Client: My target is a phospholipase domain-containing protein from Kitasatospora: YAFAGTPYTVAAGASKTYTWDANATDGRYDFTVHGPDGFVRRFAGTVVWADQSDVAVPRVTATVQPGGVALQLVNDGATAVSFTVTPNDFGGQIQTVWAPANGRATVTWPLNLGRYDITVTAATGTRFARRYAGTVH

The starting binder is this nanobody: QVQLVESGGGLVQAGGSLRLSCAASGYYSSIASVGWYRQAPGKERELVAGISMNNDSTYYADSVKGRFTISRDNAKNTVYLQMNSLKPEDTAVYYCAAYDIRYPPRLYWGQGTQVTVSS

The two are predicted to dock like this:
């Protein structure tokens, strides 16, 4: 399930919300947001319903800073999981870290001349993926 | 395609040791991590040990720390689980799983090997 591009204009300090019905695709999602200066965010995986147990529930928070992309690799589930950060461009080495059940791991990814393009995956059966690409001035 | 074959399970008395092997065949270069999982009858599957293929960092569940050791032999494309000081609570089917990061990323499972620890 993928969207054709839908342009949004977002003023400084504003936000836009898009809502998608997970039941229409049996919980599977895969969508990509594009912005200026090579900005990309991809969100892929399968939602985990609140009544599922003994699974890993990966969540990623990314903060882009002059010192790099700070990744919080969070596991909200009862099973430990590995996260892998893979460069799509601009160099760097693949990193794999482990997040315990109900725990987290952190990775800071260095910029290359202010640029980054990475994908975070998690070792689950959900094909979980998050892509972060862009430029820092 | 990655195919995984576990071996080394069996019956052992409490306090004994077993070494499980997870031999991989097929395309192995894109495997980012290998984990050993176990599932006892009527219980949920749990990850007991994991190893990262790019930096050898390891993970152990609290219930097995100090008793189990995960390792690998790259020449044989094999990951091992050394299980020492076994307890009846360790009785389960043990599975290895390999995480392939080639798109689409995929988790491959072996068929499992039974470990039974008698009191």
């Amino acid at each position: 399930y993928a969207f054709a591009g839908t342009p949004y204009t977002v003023a400084a300090g504003a936000s836009k919300t898009y809502t998608w019905d997970a039941n229409a695709t049996d919980g599977r999602y895969d969508f990509t947001v594009h912005g200026p200066d090579g900005f990309v965010r991809r969100f892929a995986g399968t939602v985990v319903w609140a009544d599922q147990s003994d699974v890993a529930v990966p969540r990623v928070t990314a903060t882009v800073q002059p010192g790099g992309v700070a990744l919080q690799l969070v596991n909200d589930g009862a099973t430990a999981v590995s996260f892998t950060v893979t460069p799509n461009d601009f160099g760097g080495q693949i990193q794999t870290v482990w997040a315990p059940a109900n725990g987290r791991a952190t990775v800071t990814w260095p910029l290359n001349l202010g640029r980054y393009d990475i994908t975070v995956t998690a070792a689950t059966g959900t094909r979980f993926a998050r892509r972060y690409a862009g430029t820092v001035h | 395609q990655v195919q995984l074959v576990e071996s080394g399970g069996g019956l052992v008395q409490a306090g004994g040791s077993l070494r499980l092997s997870c031999a991989a065949s097929g395309y192995y270069s894109s495997i980012a991590s290998v984990g050993w999982y176990r599932q006892a009858p009527g219980k949920e599957r749990e990850l007991v040990a994991g190893i990262s293929m790019n930096n050898d960092s390891t993970y152990y569940a609290d219930s097995v720390k100090g008793r189990f050791t995960i390792s690998r032999d790259n020449a044989k494309n094999t990951v091992y689980l050394q299980m020492n000081s076994l307890k009846p609570e360790d009785t389960a089917v043990y599975y290895c799983a390999a995480y392939d990061i080639r798109y689409p990323p995929r988790l491959y499972w072996g068929q499992g090997t039974q470990v039974t620890v008698s009191s």

Where do they meet?

Consultant: Numbering each chain sequentially, CDR1, CDR2 and framework L47 cover the target strands around S82, T84, T96 and W98, while CDR3 reaches target T121 through R127. Every structure and effect here comes from a prediction, with no experiment to confirm it.

Client: Binder Y99 lies against target T121, A122 and A123, hydrogen bonding to the first two, and P104 touches target R127. What about Y99N with P104Q?

Consultant: Predicted binding is greatly reduced, with no reliable placement. Losing the tyrosine's contacts may contribute. The starting design remains the incumbent, the best so far and the parent of the next mutant.

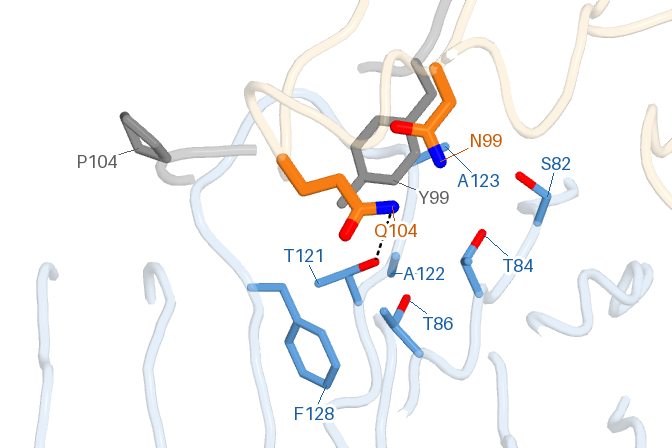
Y99N and P104Q near target T121, A122 and A123, with old side chains gray, new ones orange and target residues blue. Dashes in these pictures mark polar contacts in a single prediction; the text counts only contacts that most of the models share.

Client: And S33N, S52H and S57K? S33 hydrogen bonds to target S82, S52 to target T96 and W98, and S57 grazes those two.

Consultant: This mutant ranks far lower and has no dependable pose. Larger residues may not fit where the serines meet the strands.

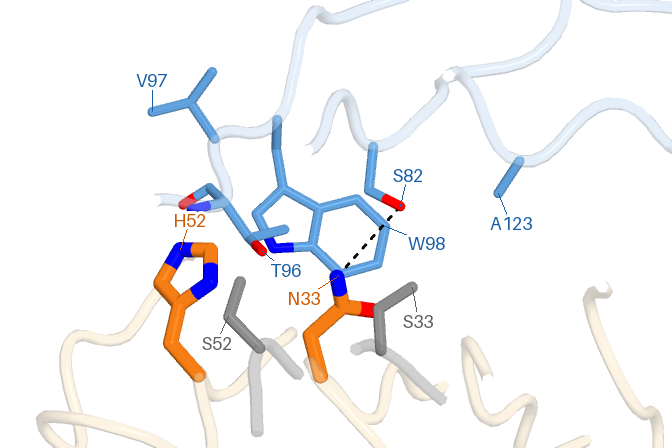
S33N and S52H beside target S82, T96 and W98.

Client: G50 just brushes target W98, and R106 sits near the like-charged target R127. How do G50Q and R106W fare?

Consultant: The pair is predicted to be strongly deleterious, leaving the pose uncertain. Any relief of repulsion is perhaps outweighed by added bulk.

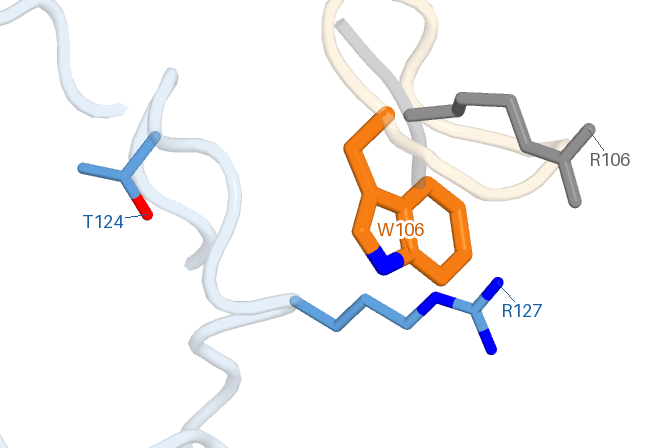
R106W laid onto the earlier pose, near target T124 and R127.

Client: What of G50L with S52M, changing that glycine and the serine bonded to target T96 and W98?

Consultant: It ranks far lower, without a trustworthy pose. Methionine cannot replace the hydroxyl's hydrogen bonds, and either substitution could crowd target W98.

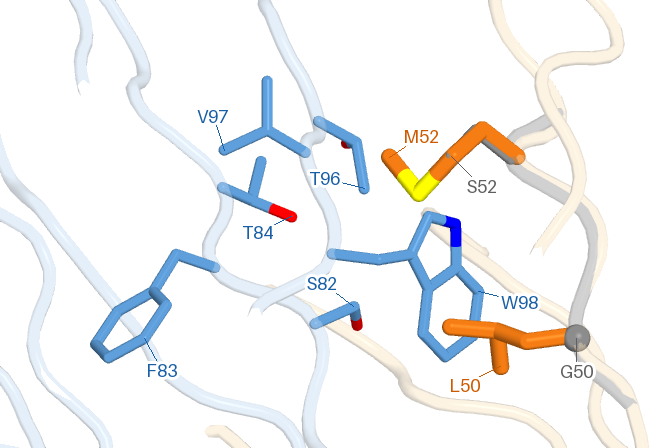
G50L and S52M laid onto the earlier pose, near target T96 and W98.

Client: Y59 rests on target A80, W98 and P100, while G50 and S57 skim the surface. What happens with G50L, S57N and Y59D?

Consultant: Predicted binding is sharply reduced, and no convincing complex emerges. Aspartate probably suits that nonpolar patch poorly, though G50L is also suspect.

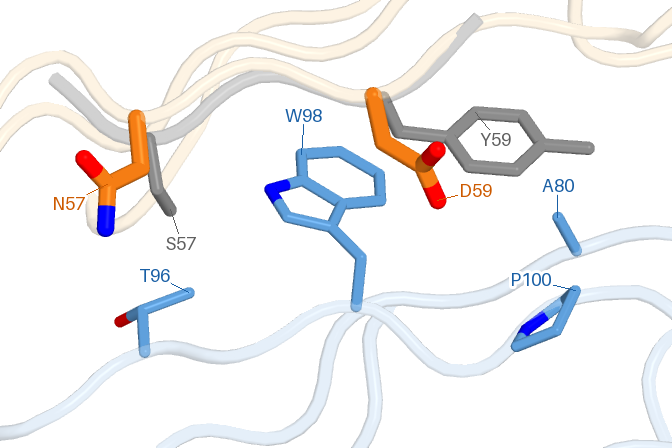
Y59D and S57N laid onto the earlier pose, near target A80, W98 and P100.

Client: Consider Y99W, P104Y and R106Q. The tyrosine covers target T121 to A123, and the others neighbor target R127.

Consultant: Together they are predicted to be neutral, so the incumbent stays. W99 covers the same residues without the hydrogen bonds, and Y104 and Q106 make no lasting contact. Binder I101 gains target I94 while L107 loses target T124, so the changes may cancel.

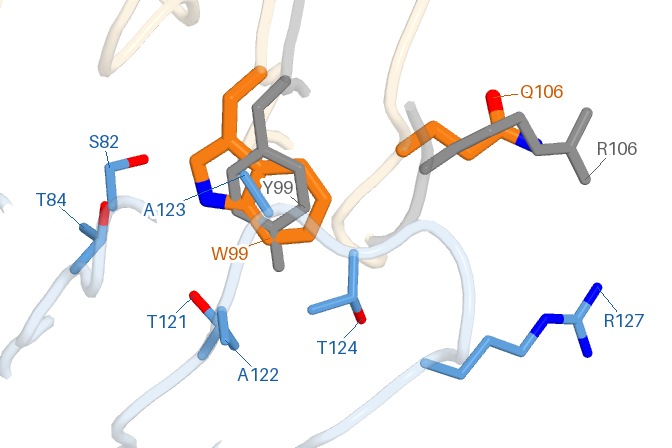
Y99W and R106Q with target T121, A123 and R127.

Client: A32 leans on target T84, and P105 scarcely reaches target T121 and R127. What do A32N and P105D do?

Consultant: Predicted binding is improved, and this becomes the incumbent. N32 hydrogen bonds to target T84, and D105 lies against target R127. Binder N54, N55 and S57 gain hydrogen bonds to target T96, although those to target S82, I94 and T121 disappear. An amide beside threonine and an acid beside arginine both seem favorable, but neither substitution is isolated.

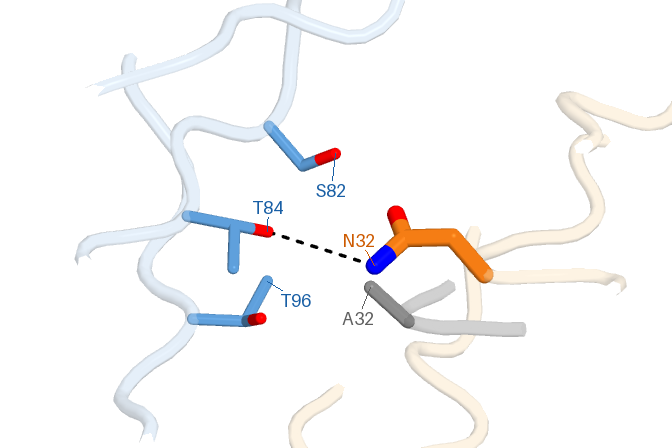
A32N among target S82, T84 and T96.

Client: On that background, what about S33T, T58R and I101V? S33 now rests on target W98, T58 grazes it, and I101 has no stable partner.

Consultant: The mutant ranks higher and takes over as incumbent. T33 keeps target W98 and restores the hydrogen bond to target S82, while binder N55 settles against target T96. Threonine's methyl may help orient its hydroxyl. R58 and V101 hardly engage, yet could contribute.

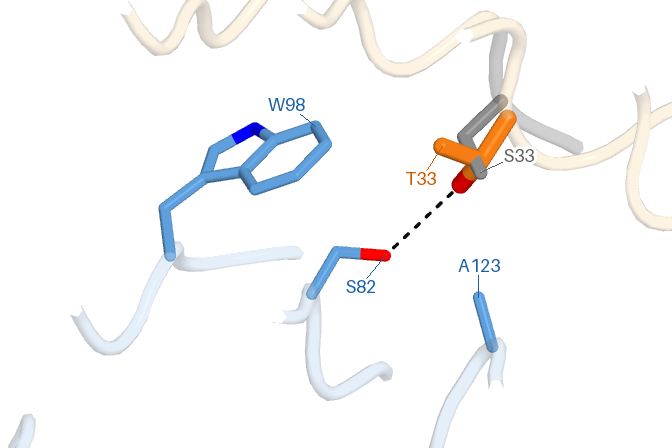
S33T with target S82, W98 and A123.

Client: N54 touches target I94 and hydrogen bonds to target T96, and Y99 contacts target A123. How about N54Y with Y99R?

Consultant: Predicted binding is much reduced, with no clear pose. Tyrosine may be too bulky at 54, or arginine's charge may be unwelcome beside target A123.

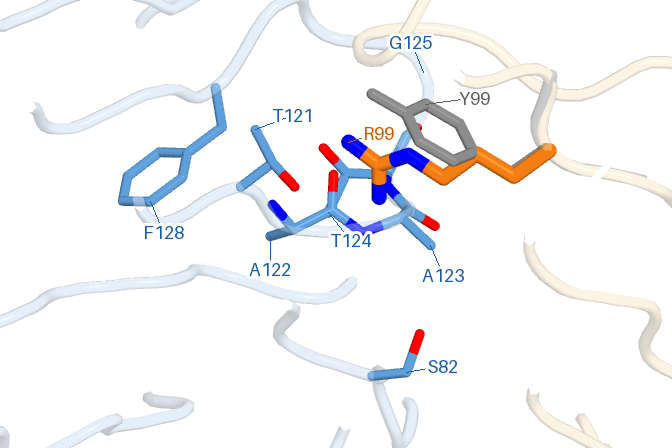
Y99R laid onto the earlier pose, near target T121 to G125.

Client: Take N55Q, S57A and D105S. N55 and S57 hydrogen bond to the target T96 backbone, S57 also to target W98, and D105 meets target R127.

Consultant: That set is predicted to be deleterious. Q55 bonds to target I94 and T96, but A57 loses the serine's bonds and binder N54 loses its contacts. S105 still touches target R127, without a charge. The losses apparently outweigh the new bonds.

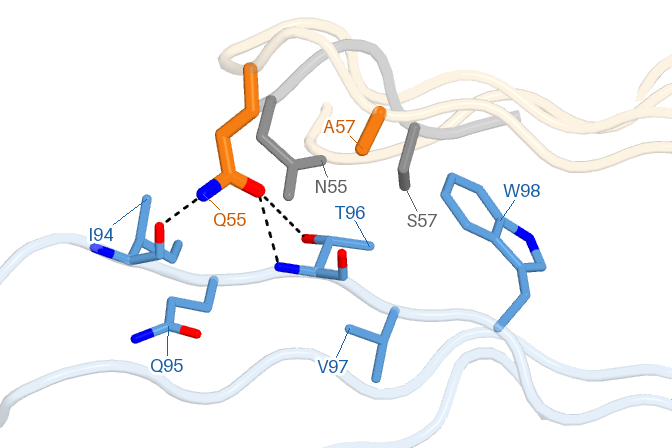
N55Q and S57A along target I94 to W98.

Client: S52 and N54 both hydrogen bond to target T96, and N54 touches target I94. What follows from S52R and N54D?

Consultant: The mutant ranks lower. R52 reaches target S82 and T84 with hydrogen bonds, but binder N32 loses its bond to T84, and the new aspartate only skims target T96. The long arginine may displace useful neighbors.

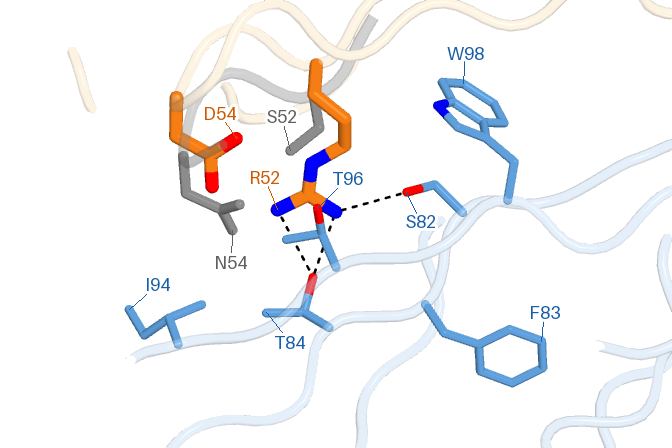
S52R and N54D near target S82, T84, I94 and T96.

Client: And Y99S with D105G, where the old residues contact target A123 and R127, respectively?

Consultant: They are predicted to be strongly deleterious, and the placement becomes unreliable. Trimming both side chains plausibly leaves CDR3 less supported and more flexible.

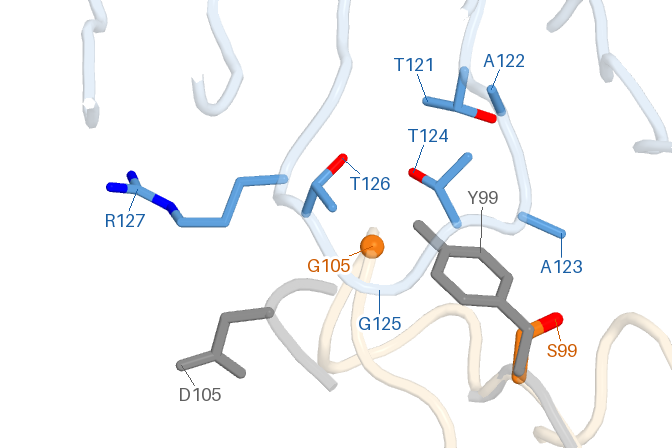
Y99S and D105G laid onto the earlier pose, near target A123 and R127.

Client: What about N54Q and P104R? N54 contacts target I94 and T96. P104 rests on target R127 and has backbone hydrogen bonds with target T126 and R127.

Consultant: Predicted binding is essentially unchanged, so neither is kept. Q54 retains target I94, and R104 preserves the proline's contacts despite approaching the like-charged target R42. Backbone pairing probably explains this tolerance.

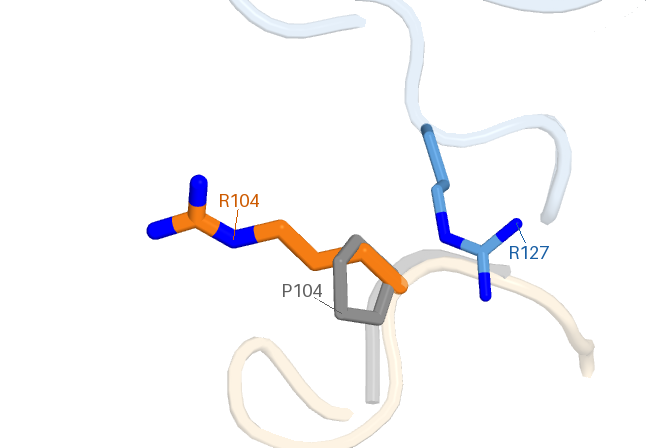
P104R beside target R127.

Client: I51 brushes target W98, and Y99 sits on target A123. How does I51F with Y99T rank?

Consultant: About level with the incumbent, which stays. F51 remains marginal and T99 still meets target A123, so a ring seems dispensable there. The pose shifts, with binder T33 trading target W98 for T96 and binder S57 losing its bond to T96.

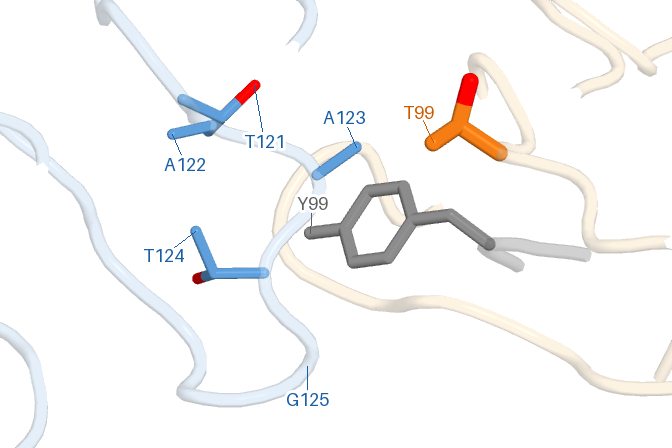
Y99T near target T121 to G125.

Client: Suppose S57D, R58K and D100G. S57 bonds to target T96 and W98, R58 grazes W98, and D100 has no consistent contact.

Consultant: Predicted binding is greatly reduced. D57 loses both hydrogen bonds, binder N32 loses its bond to target T84, and binder R106 its backbone bond to target G125. Aspartate cannot donate as serine does, and glycine might loosen CDR3.

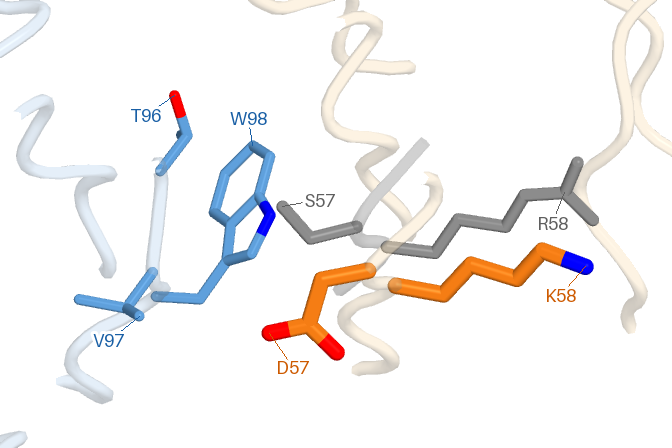
S57D and R58K by target T96, V97 and W98.

Client: N32 bonds to target T84, N54 contacts target I94 and T96, and D105 meets target R127. What of N32D, N54S and D105L?

Consultant: This ranks far lower, with no credible pose. Three polar contacts change at once, so the blame cannot be assigned.

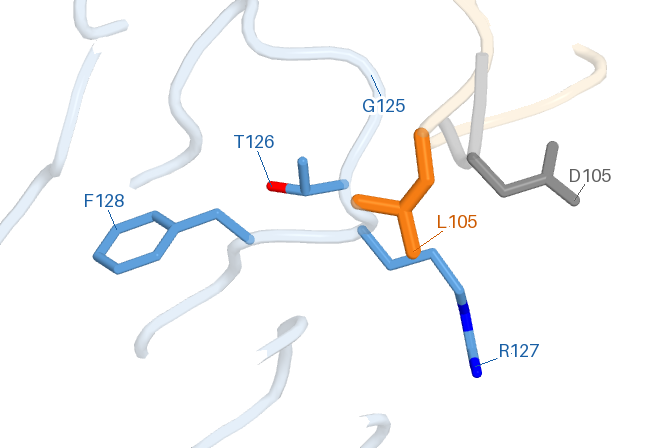
D105L laid onto the earlier pose, near target G125 to F128.

Client: How about N54K and R58T, replacing the asparagine at target I94 and T96 and the arginine skimming target W98?

Consultant: The pair is predicted to be neutral and is not adopted. K54 keeps target I94 without the T96 bond, and T58 stays peripheral. As with glutamine, packing on I94 may be enough.

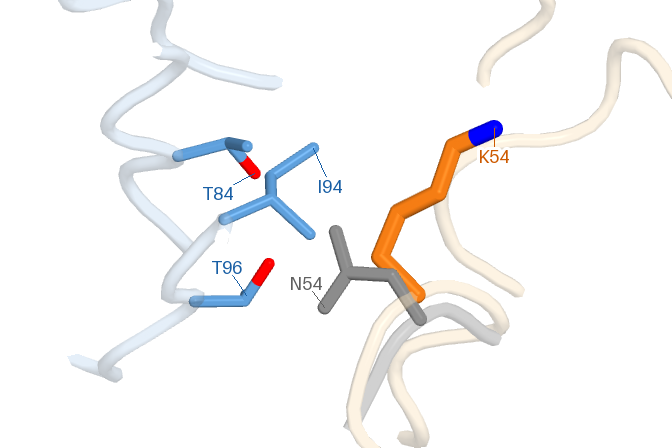
N54K with target T84, I94 and T96.

Client: And S57G, R58Y and D105E? S57 bonds to target T96 and W98, R58 brushes W98, and D105 lies on target R127.

Consultant: Predicted binding is reduced. E105 keeps the charge and contact, and Y58 remains marginal, so the hydrogen bonds lost at G57 are the likeliest cause.

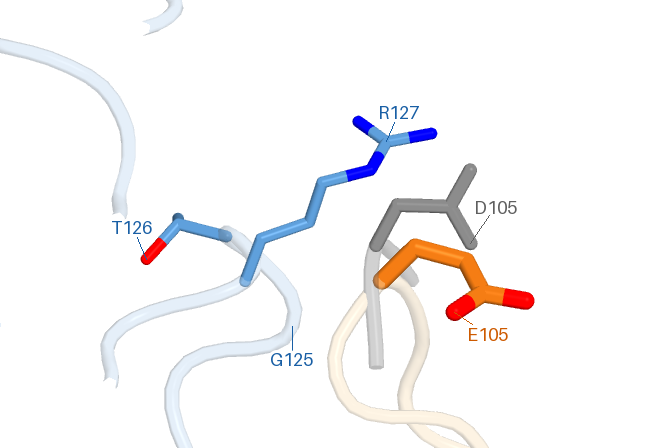
D105E beside target G125, T126 and R127.

Client: Which design is best overall?

Consultant: The one carrying A32N, S33T, T58R, I101V and P105D. It ranks far higher than the start, with a moderately confident predicted interface: QVQLVESGGGLVQAGGSLRLSCAASGYYSSINTVGWYRQAPGKERELVAGISMNNDSRYYADSVKGRFTISRDNAKNTVYLQMNSLKPEDTAVYYCAAYDVRYPDRLYWGQGTQVTVSS

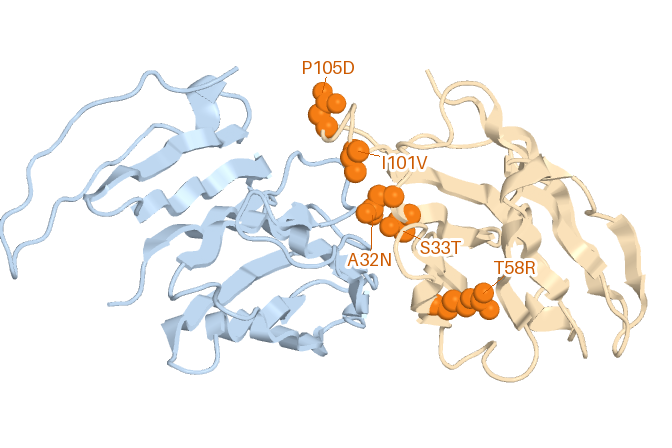
The final complex, with the target pale blue, the binder pale orange and side chains differing from the start as orange spheres.

Client: So what does this target want from a binder?

Consultant: The predictions favor compact hydrogen-bonding side chains along the strands: binder N32 at target T84, T33 at target S82, and S52, N55 and S57 around target T96. Binder L47 and Y59 supply nonpolar cover for target A80 and W98. Binder position 54 accepts asparagine, glutamine or lysine, each reaching target I94.

In CDR3, they favor backbone pairing from positions 104 and 106 to target G125 through R127, aspartate at 105 beside R127, and tyrosine, tryptophan or threonine at 99 against target A123.

They discourage bulk at binder 50 and 52, and replacing S57 or D105. Every such mutant ranks lower, though always with other substitutions alongside, so these rules remain inferences.